The target is the heme-degrading monooxygenase HmoA from Pseudomonadota.

Target sequence: MIATIWRFRVRPEMATEFARAYGPRGDWVHLFERAPGYAGTELLKLHGEPATWLTIDRWQSEAHYAHAKASLADEYAALDRRCEAYTYDETWLGLHTVID

Starting nanobody, numbered sequentially along the chain: QVQLVESGGGLVQPGGSLRLSCAASGFDFSAYAMNWVRQPPGKGLEWVSGIAKRNGQTTYADSVEGRFTIIRDNDKKMVYLQMTSLKTEDTAVYYCAKDPWPGFPFPGYLGYLDSEGQGTQVTVSS

Predicted complex (target, then binder):
């Protein structure tokens, strides 16, 4: 099991749209669940910093994640362009091994 | 039609410097993370460096960190790799690649990167 983590700075006026798109029943989950090995997304909001949110996306293996990146690339790019207006910053926090 | 054209390679001595360029066309350049990958003689692809599409976040392979600098110019649709303190193990064909999916490449992903160019040869000989 691996996890990818992103940190976002969300525009206050777009917070509802961001939460809808990035949440566990949102547009990103609907895209990712088409790929084998997708294991869910958590959307987290940082206490005390209302603009700061994290996503944690889980994949069964690096190989599943690599295949998803290749097979969904164009649809990912299209959705990402539609979502750019929700945030003013995004930071990659890395690829992690999930320790059970 | 997507094109990535690498240039700026050449023959240099160890300790030398080169600046590689990648000219992009045929796609929305600002919508993609950009990467440099390389293929040493007789070996598979290695990831070298990446630069994020929005905040300019950069990452480097351990073997090049502190010696190489990746730069992007969205207005000119260019990616550069400034290489300094070159070593013989830096000898390779260098390719730029676009990646619509944010995050930096890992070994299992390199074969899926969208590399459209011929690459540029860098030769470091003592």
């Amino acid at each position: 099991m691996i996890a990818t983590i992103w940190r976002f700075r969300v525009r206050p006026e777009m917070a509802t749209e961001f939460a809808r798109a990035y949440g566990p029943r949102g547009d990103w989950v609907h895209l990712f669940e088409r790929a084998p090995g997708y294991a869910g997304t958590e959307l987290l909001k940082l206490h005390g910093e209302p603009a700061t949110w994290l996503t944690i996306d889980r994949w069964q293996s690096e190989a599943h994640y690599a295949h998803a990146k290749a097979s969904l690339a164009d649809e990912y790019a299209a959705l990402d362009r539609r979502c750019e207006a929700y945030t003013y910053d995004e930071t990659w926090l890395g690829l992690h091994t999930v320790i059970d | 039609q997507v094109q990535l054209v690498e240039s700026g390679g050449g023959l240099v001595q160890p300790g030398g410097s080169l600046r590689l360029s990648c000219a992009a066309s045929g796609f929305d350049f600002s919508a993609y993370a950009m990467n440099w990958v390389r293929q040493p003689p007789g070996k598979g692809l290695e990831w070298v460096s990446g630069i994020a599409k929005r905040n300019g976040q950069t990452t480097y392979a351990d073997s090049v960190e502190g010696r190489f600098t990746i730069i992007r110019d969205n207005d000119k649709k260019m990616v550069y790799l400034q290489m300094t303190s070159l070593k013989t193990e830096d000898t390779a064909v260098y390719y730029c690649a676009k990646d619509p999916w944010p995050g930096f490449p890992f070994p299992g992903y390199l074969g899926y990167l969208d590399s459209e160019g011929q690459g540029t040869q860098v030769t470091v000989s003592s």

All structures and binding effects here are computed predictions that no experiment has tested.

The first replacement, P100D, puts an acid in the binder's third binding loop, CDR3, where Pro100 rests against target Ala73. With P100D, the binder is predicted to bind less avidly, so the starting design remains the incumbent. No reliable pose emerges. Aspartate probably suits a small nonpolar patch poorly, and it lacks the ring with which proline restrains the backbone.

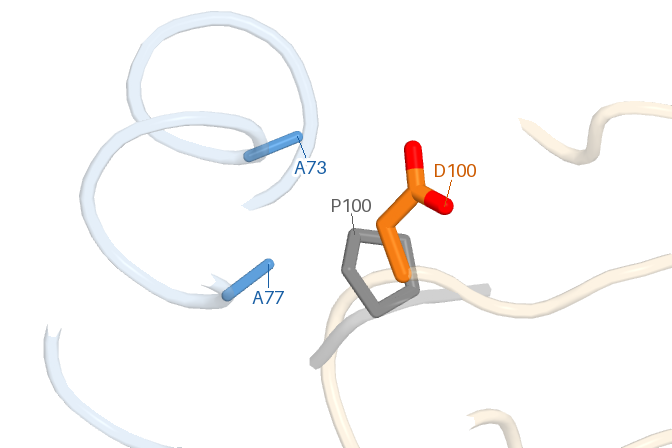
P100D beside target Ala73 and Ala77, with the old side chain gray, the new one orange and target residues blue. Dashes in these pictures mark polar contacts in a single prediction; the text follows the consensus of the predictions, so the two can differ.

R54L removes a CDR2 arginine that forms a salt bridge with target Glu90 and hydrogen-bonds to target Thr87. The predicted verdict is strongly destabilizing for binding. The variant cannot be placed with confidence, plausibly because leucine offers this acidic surface neither charge nor side-chain hydrogen bonds.

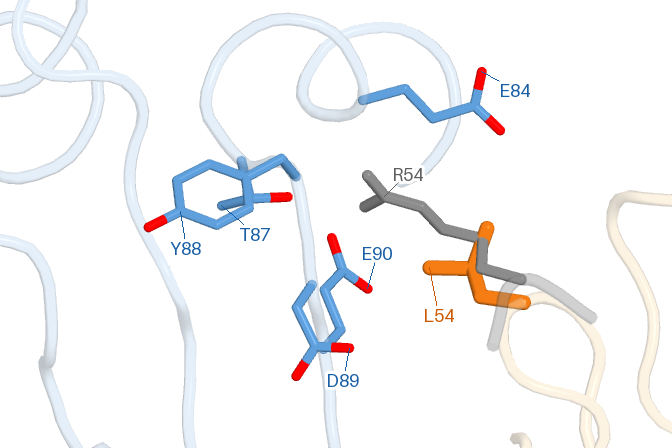
R54L near target Glu84, Thr87 and Glu90.

Next door, N55D alters an asparagine that hydrogen-bonds to the backbone of target Glu90. This variant is expected to bind more weakly than the incumbent. Binder Asp55 holds no steady contact, and binder Arg54 leaves target Thr87, although new salt bridges form nearby. Aspartate lacks the amide's hydrogen-bond donor and may be repelled by the target's acids.

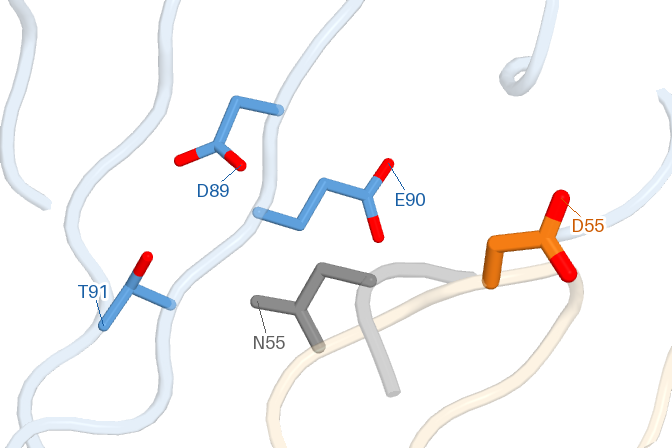
N55D near target Asp89, Glu90 and Thr91.

P102F/F106S/G108V reworks CDR3. Binder Pro102 touches target Trp6 and Tyr76, binder Phe106 covers target Glu62, Tyr65, Ala66 and Leu95, and binder Gly108 grazes target Ala66. With these replacements, the binder is predicted to bind more avidly, and it becomes the incumbent. Its Phe102 meets target Trp6 and Trp92, its Ser106 keeps only target Glu62, and its Val108 leans on target Ala66. Binder Arg54 trades target Thr87 for salt bridges to Asp80 and Glu84. Aromatic packing may help, but no single replacement can take the credit.

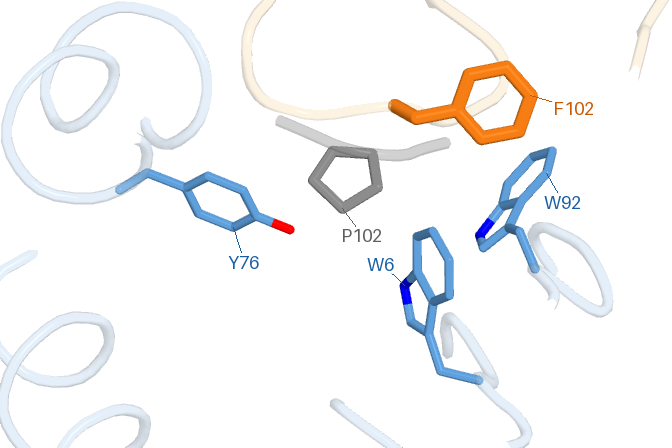
P102F among target Trp6, Tyr76 and Trp92.

K53L/F102Y/S106K changes the lysine paired with target Asp80, the phenylalanine against target Trp6 and Trp92, and the serine beside target Glu62. The computed verdict is sharply destabilizing for binding. No trustworthy pose results. Losing the salt bridge or burying a hydroxyl could be costly, but the causes cannot be separated.

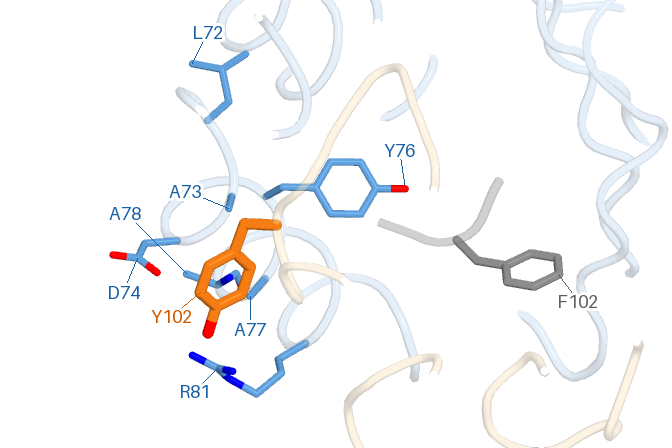
F102Y, with the variant laid onto the earlier design's pose, near target Ala73, Tyr76 and Ala77.

P100T revisits binder Pro100, which now touches target Ala73 and Ala77. The variant is expected to show weaker binding than the incumbent. Threonine reaches both alanines, so contacts do not explain the loss. As with aspartate, the loop may miss proline's rigidity.

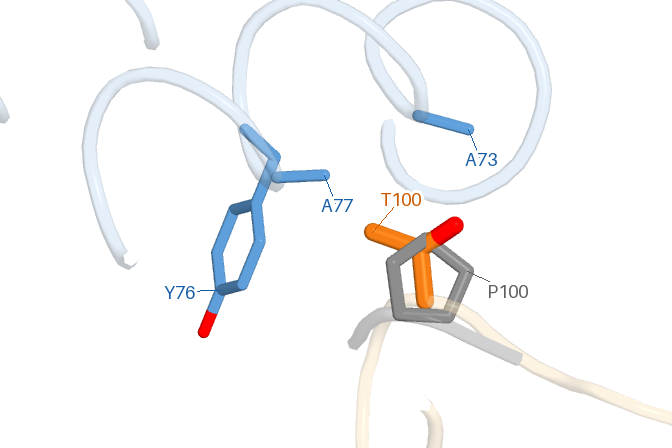
P100T beside target Ala73, Tyr76 and Ala77.

S106Q lengthens a binder side chain that touches only target Glu62. With S106Q, the binder is predicted to bind far more avidly, and the replacement is carried forward. Glutamine lies against target Glu62 and Ala66 and hydrogen-bonds to target Lys69. Binder Trp101 gains a hydrogen bond to that lysine's backbone but sheds some packing, and binder Asp99 loses its salt bridge to the lysine. The gain may owe as much to removing an ill-suited serine as to the new contacts.

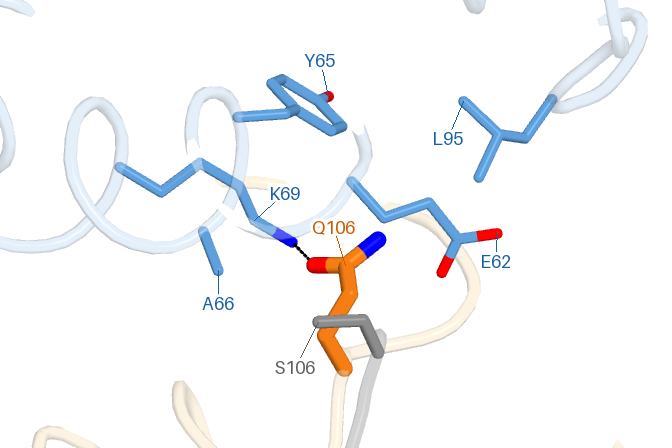
S106Q among target Glu62, Tyr65, Ala66 and Lys69.

F104P replaces a CDR3 phenylalanine lying against target Trp92. The predicted verdict is stabilizing for binding, making this the incumbent. Proline keeps that contact, and binder Gln106 now also reaches target Tyr65. Proline rings stack well on aromatic faces, and this one may also hold the loop in its bound shape.

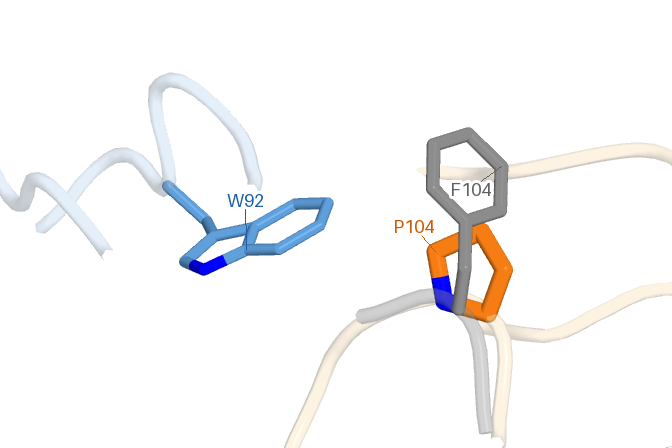
F104P against target Trp92.

F102Y/Y109F/Y112T alters the CDR3 aromatics that touch, respectively, target Trp6 and Trp92, target Lys69 and Ala70, and target Ala70. The variant is expected to bind much more weakly than the incumbent. Binder Tyr102 keeps both tryptophans, but binder Phe109 shifts to target Ala63, Ala66 and His67, and binder Thr112 has no stable partner. Target Lys69 loses its bond to binder Gln106 and pairs again with binder Asp99. The loop may sit less well, though no single cause is isolated.

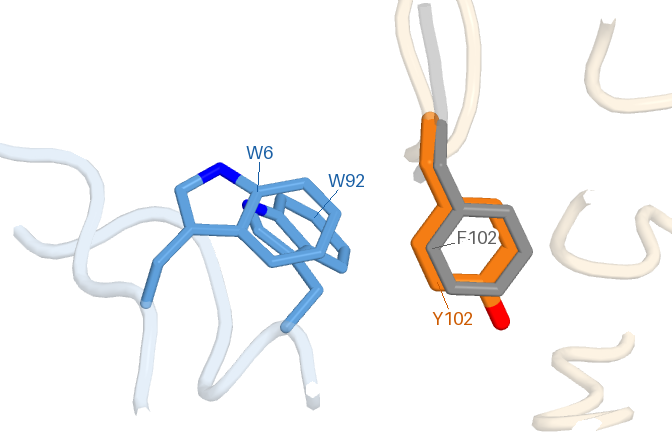
F102Y beside target Trp6 and Trp92.

Q106G deletes the side chain that touches target Glu62, Tyr65 and Ala66 and bonds to target Lys69. With Q106G, the binder is predicted to bind about as well as before, and the incumbent stays. Glycine makes no lasting contact, but binder Pro100 gains target Tyr76, binder Val108 gains target Ala66, and binder Tyr112 hydrogen-bonds to target His67. These adjustments may compensate, which suggests that glutamine's contacts are dispensable.

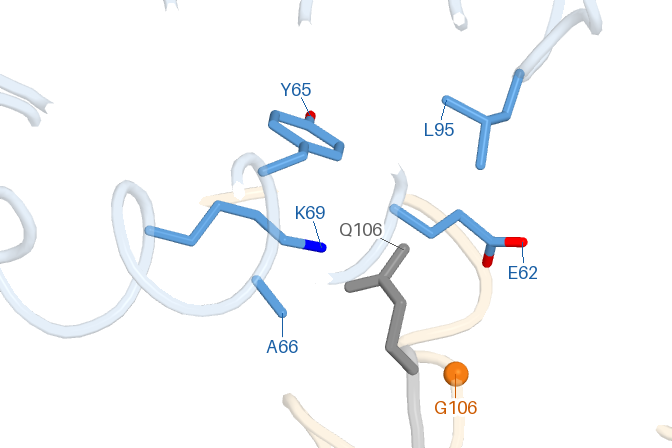
Q106G near target Glu62, Tyr65, Ala66 and Lys69.

D28Y/R54N/Q57S spans CDR1 and CDR2. Binder Asp28 brushes target Arg81, binder Arg54 pairs with target Asp80, Glu84 and Glu90, and binder Gln57 rests on target Trp92 and bonds to its backbone. The modeled verdict is heavily destabilizing for binding. The complex has no dependable arrangement. Losing arginine's charge is a likely contributor, given the R54L result.

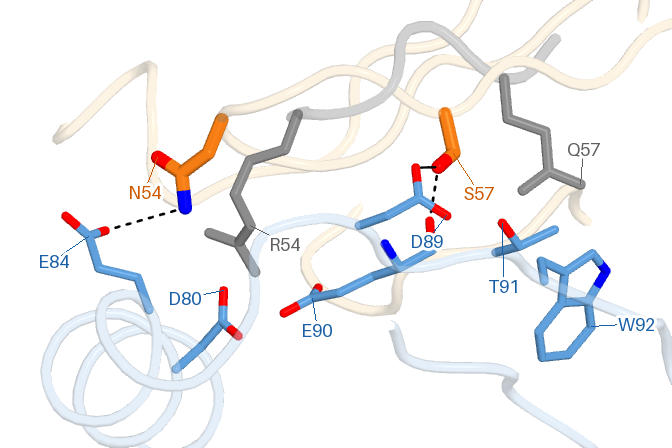
R54N/Q57S near target Asp80, Glu84, Glu90 and Trp92.

F102S removes the binder ring that meets target Trp6 and Trp92. This variant is expected to show far weaker binding than the incumbent. Serine retains only target Trp6, and binder Gln106 slips off target Ala66. The paired tryptophans appear to need more nonpolar surface than a small polar residue supplies.

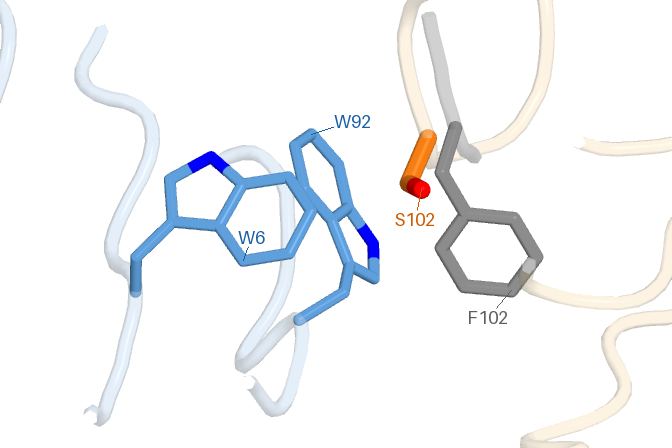
F102S beside target Trp6 and Trp92.

R54Y/Q57L/Y112M replaces the arginine at the target's acidic cluster, the glutamine on target Trp92 and the tyrosine on target Ala70. With these changes, the binder is predicted to bind far less avidly. No convincing pose is found. Tyrosine cannot reproduce arginine's salt bridges, which again suggests that charge matters, though the other replacements may contribute.

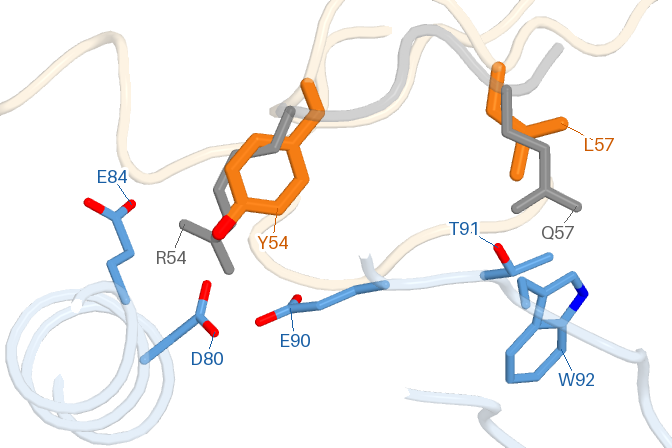
R54Y/Q57L near target Asp80, Glu84, Glu90 and Trp92.

P100H/W101F/Y112G changes the proline on target Ala73 and Ala77 and the tyrosine on target Ala70, along with binder Trp101, which nestles against target Phe32, Tyr65, Lys69 and Tyr76. The computed verdict is severely destabilizing for binding. Histidine keeps both alanines, phenylalanine meets target Lys69, Ala73 and Tyr76, and glycine has no steady contact. Binder Arg54 gives up target Asp80 and Glu84 for Thr87. Removing a proline while adding a glycine could loosen CDR3.

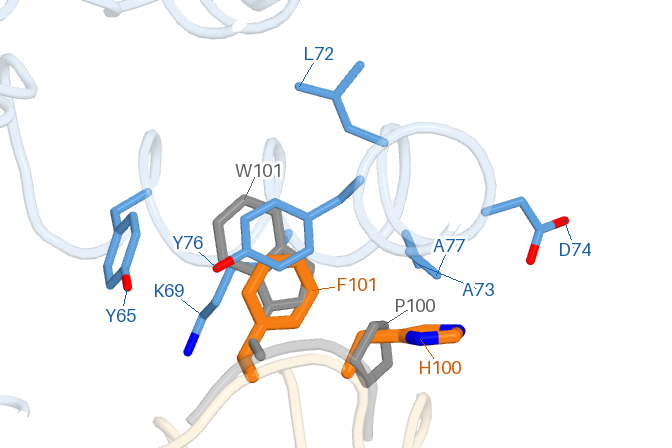
P100H/W101F near target Tyr65, Lys69, Ala73 and Tyr76.

W101F alone shrinks that same tryptophan and removes the ring nitrogen that bonds to the backbone of target Lys69. The variant is expected to bind on par with the incumbent, which is retained. Phenylalanine loses target Phe32 and Tyr65 but keeps Lys69 and Tyr76 and adds Ala73, while hydrogen bonds appear elsewhere to target Glu62, Thr87 and Thr91. A smaller aromatic seems sufficient, so the preceding loss probably stems from P100H, Y112G or the combination.

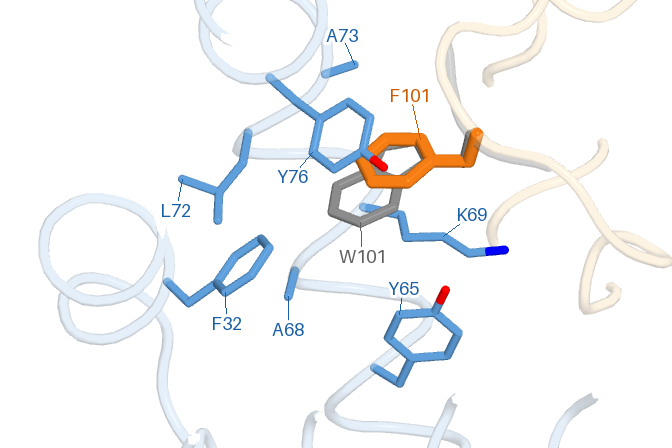
W101F among target Phe32, Tyr65, Lys69, Ala73 and Tyr76.

Y112W enlarges the binder ring resting on target Ala70. With Y112W, the binder is predicted to bind much as before, so tyrosine stays. Tryptophan touches the same alanine, whose methyl group probably offers a larger ring nothing extra.

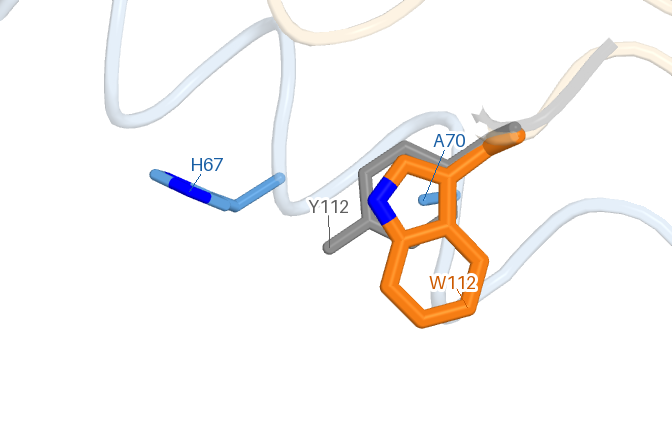
Y112W beside target His67 and Ala70.

Y112E puts an acid in place of that tyrosine on target Ala70. The predicted verdict is neutral for binding, leaving the incumbent unchanged. Glutamate still touches the alanine, and binder Gln106 adds a hydrogen bond to target Glu62. The position may be exposed enough for a charge to stay hydrated.

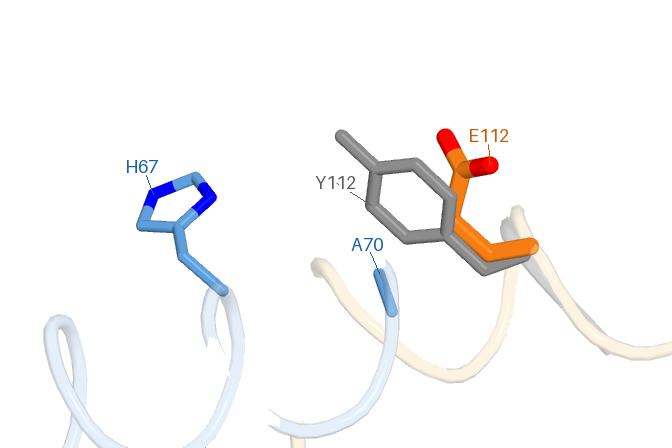
Y112E beside target His67 and Ala70.

K53H exchanges the CDR2 lysine that forms a salt bridge with target Asp80. The variant is expected to match the incumbent in binding, and it is not adopted. Histidine hydrogen-bonds to the same aspartate, suggesting that a polar partner suffices here.

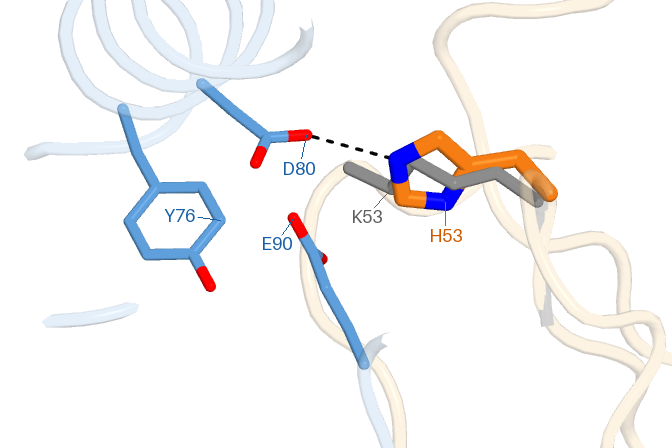
K53H near target Tyr76, Asp80 and Glu90.

The best design overall carries P102F/F104P/F106Q/G108V. It has a confidently modeled interface and is predicted to bind far better than the starting nanobody.

Final sequence: QVQLVESGGGLVQPGGSLRLSCAASGFDFSAYAMNWVRQPPGKGLEWVSGIAKRNGQTTYADSVEGRFTIIRDNDKKMVYLQMTSLKTEDTAVYYCAKDPWFGPPQPVYLGYLDSEGQGTQVTVSS

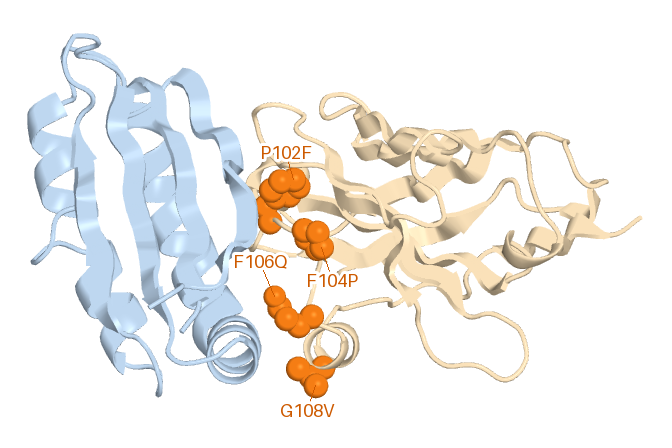
The final complex, with the target pale blue, the binder pale orange and side chains that differ from the start as orange spheres.

The predictions favor a binder that meets HmoA's acids with CDR2 and its nonpolar surfaces with CDR3. In CDR2, they favor Arg54 facing target Asp80, Glu84 and Glu90, flanked by lysine or histidine at 53 and asparagine at 55. Binder Gln57 bonds to the target's backbone, though its contribution is never isolated.

In CDR3, they favor proline at 100 and 104, tryptophan or phenylalanine at 101, and phenylalanine at 102 against target Trp6 and Trp92. Glutamine is preferred to serine at 106, with glycine doing about as well as glutamine, and position 112 accepts tyrosine, tryptophan or glutamate. The predictions argue against removing the charge at binder position 54, placing aspartate at 55, replacing the proline at 100, or shrinking 102 to a small polar residue.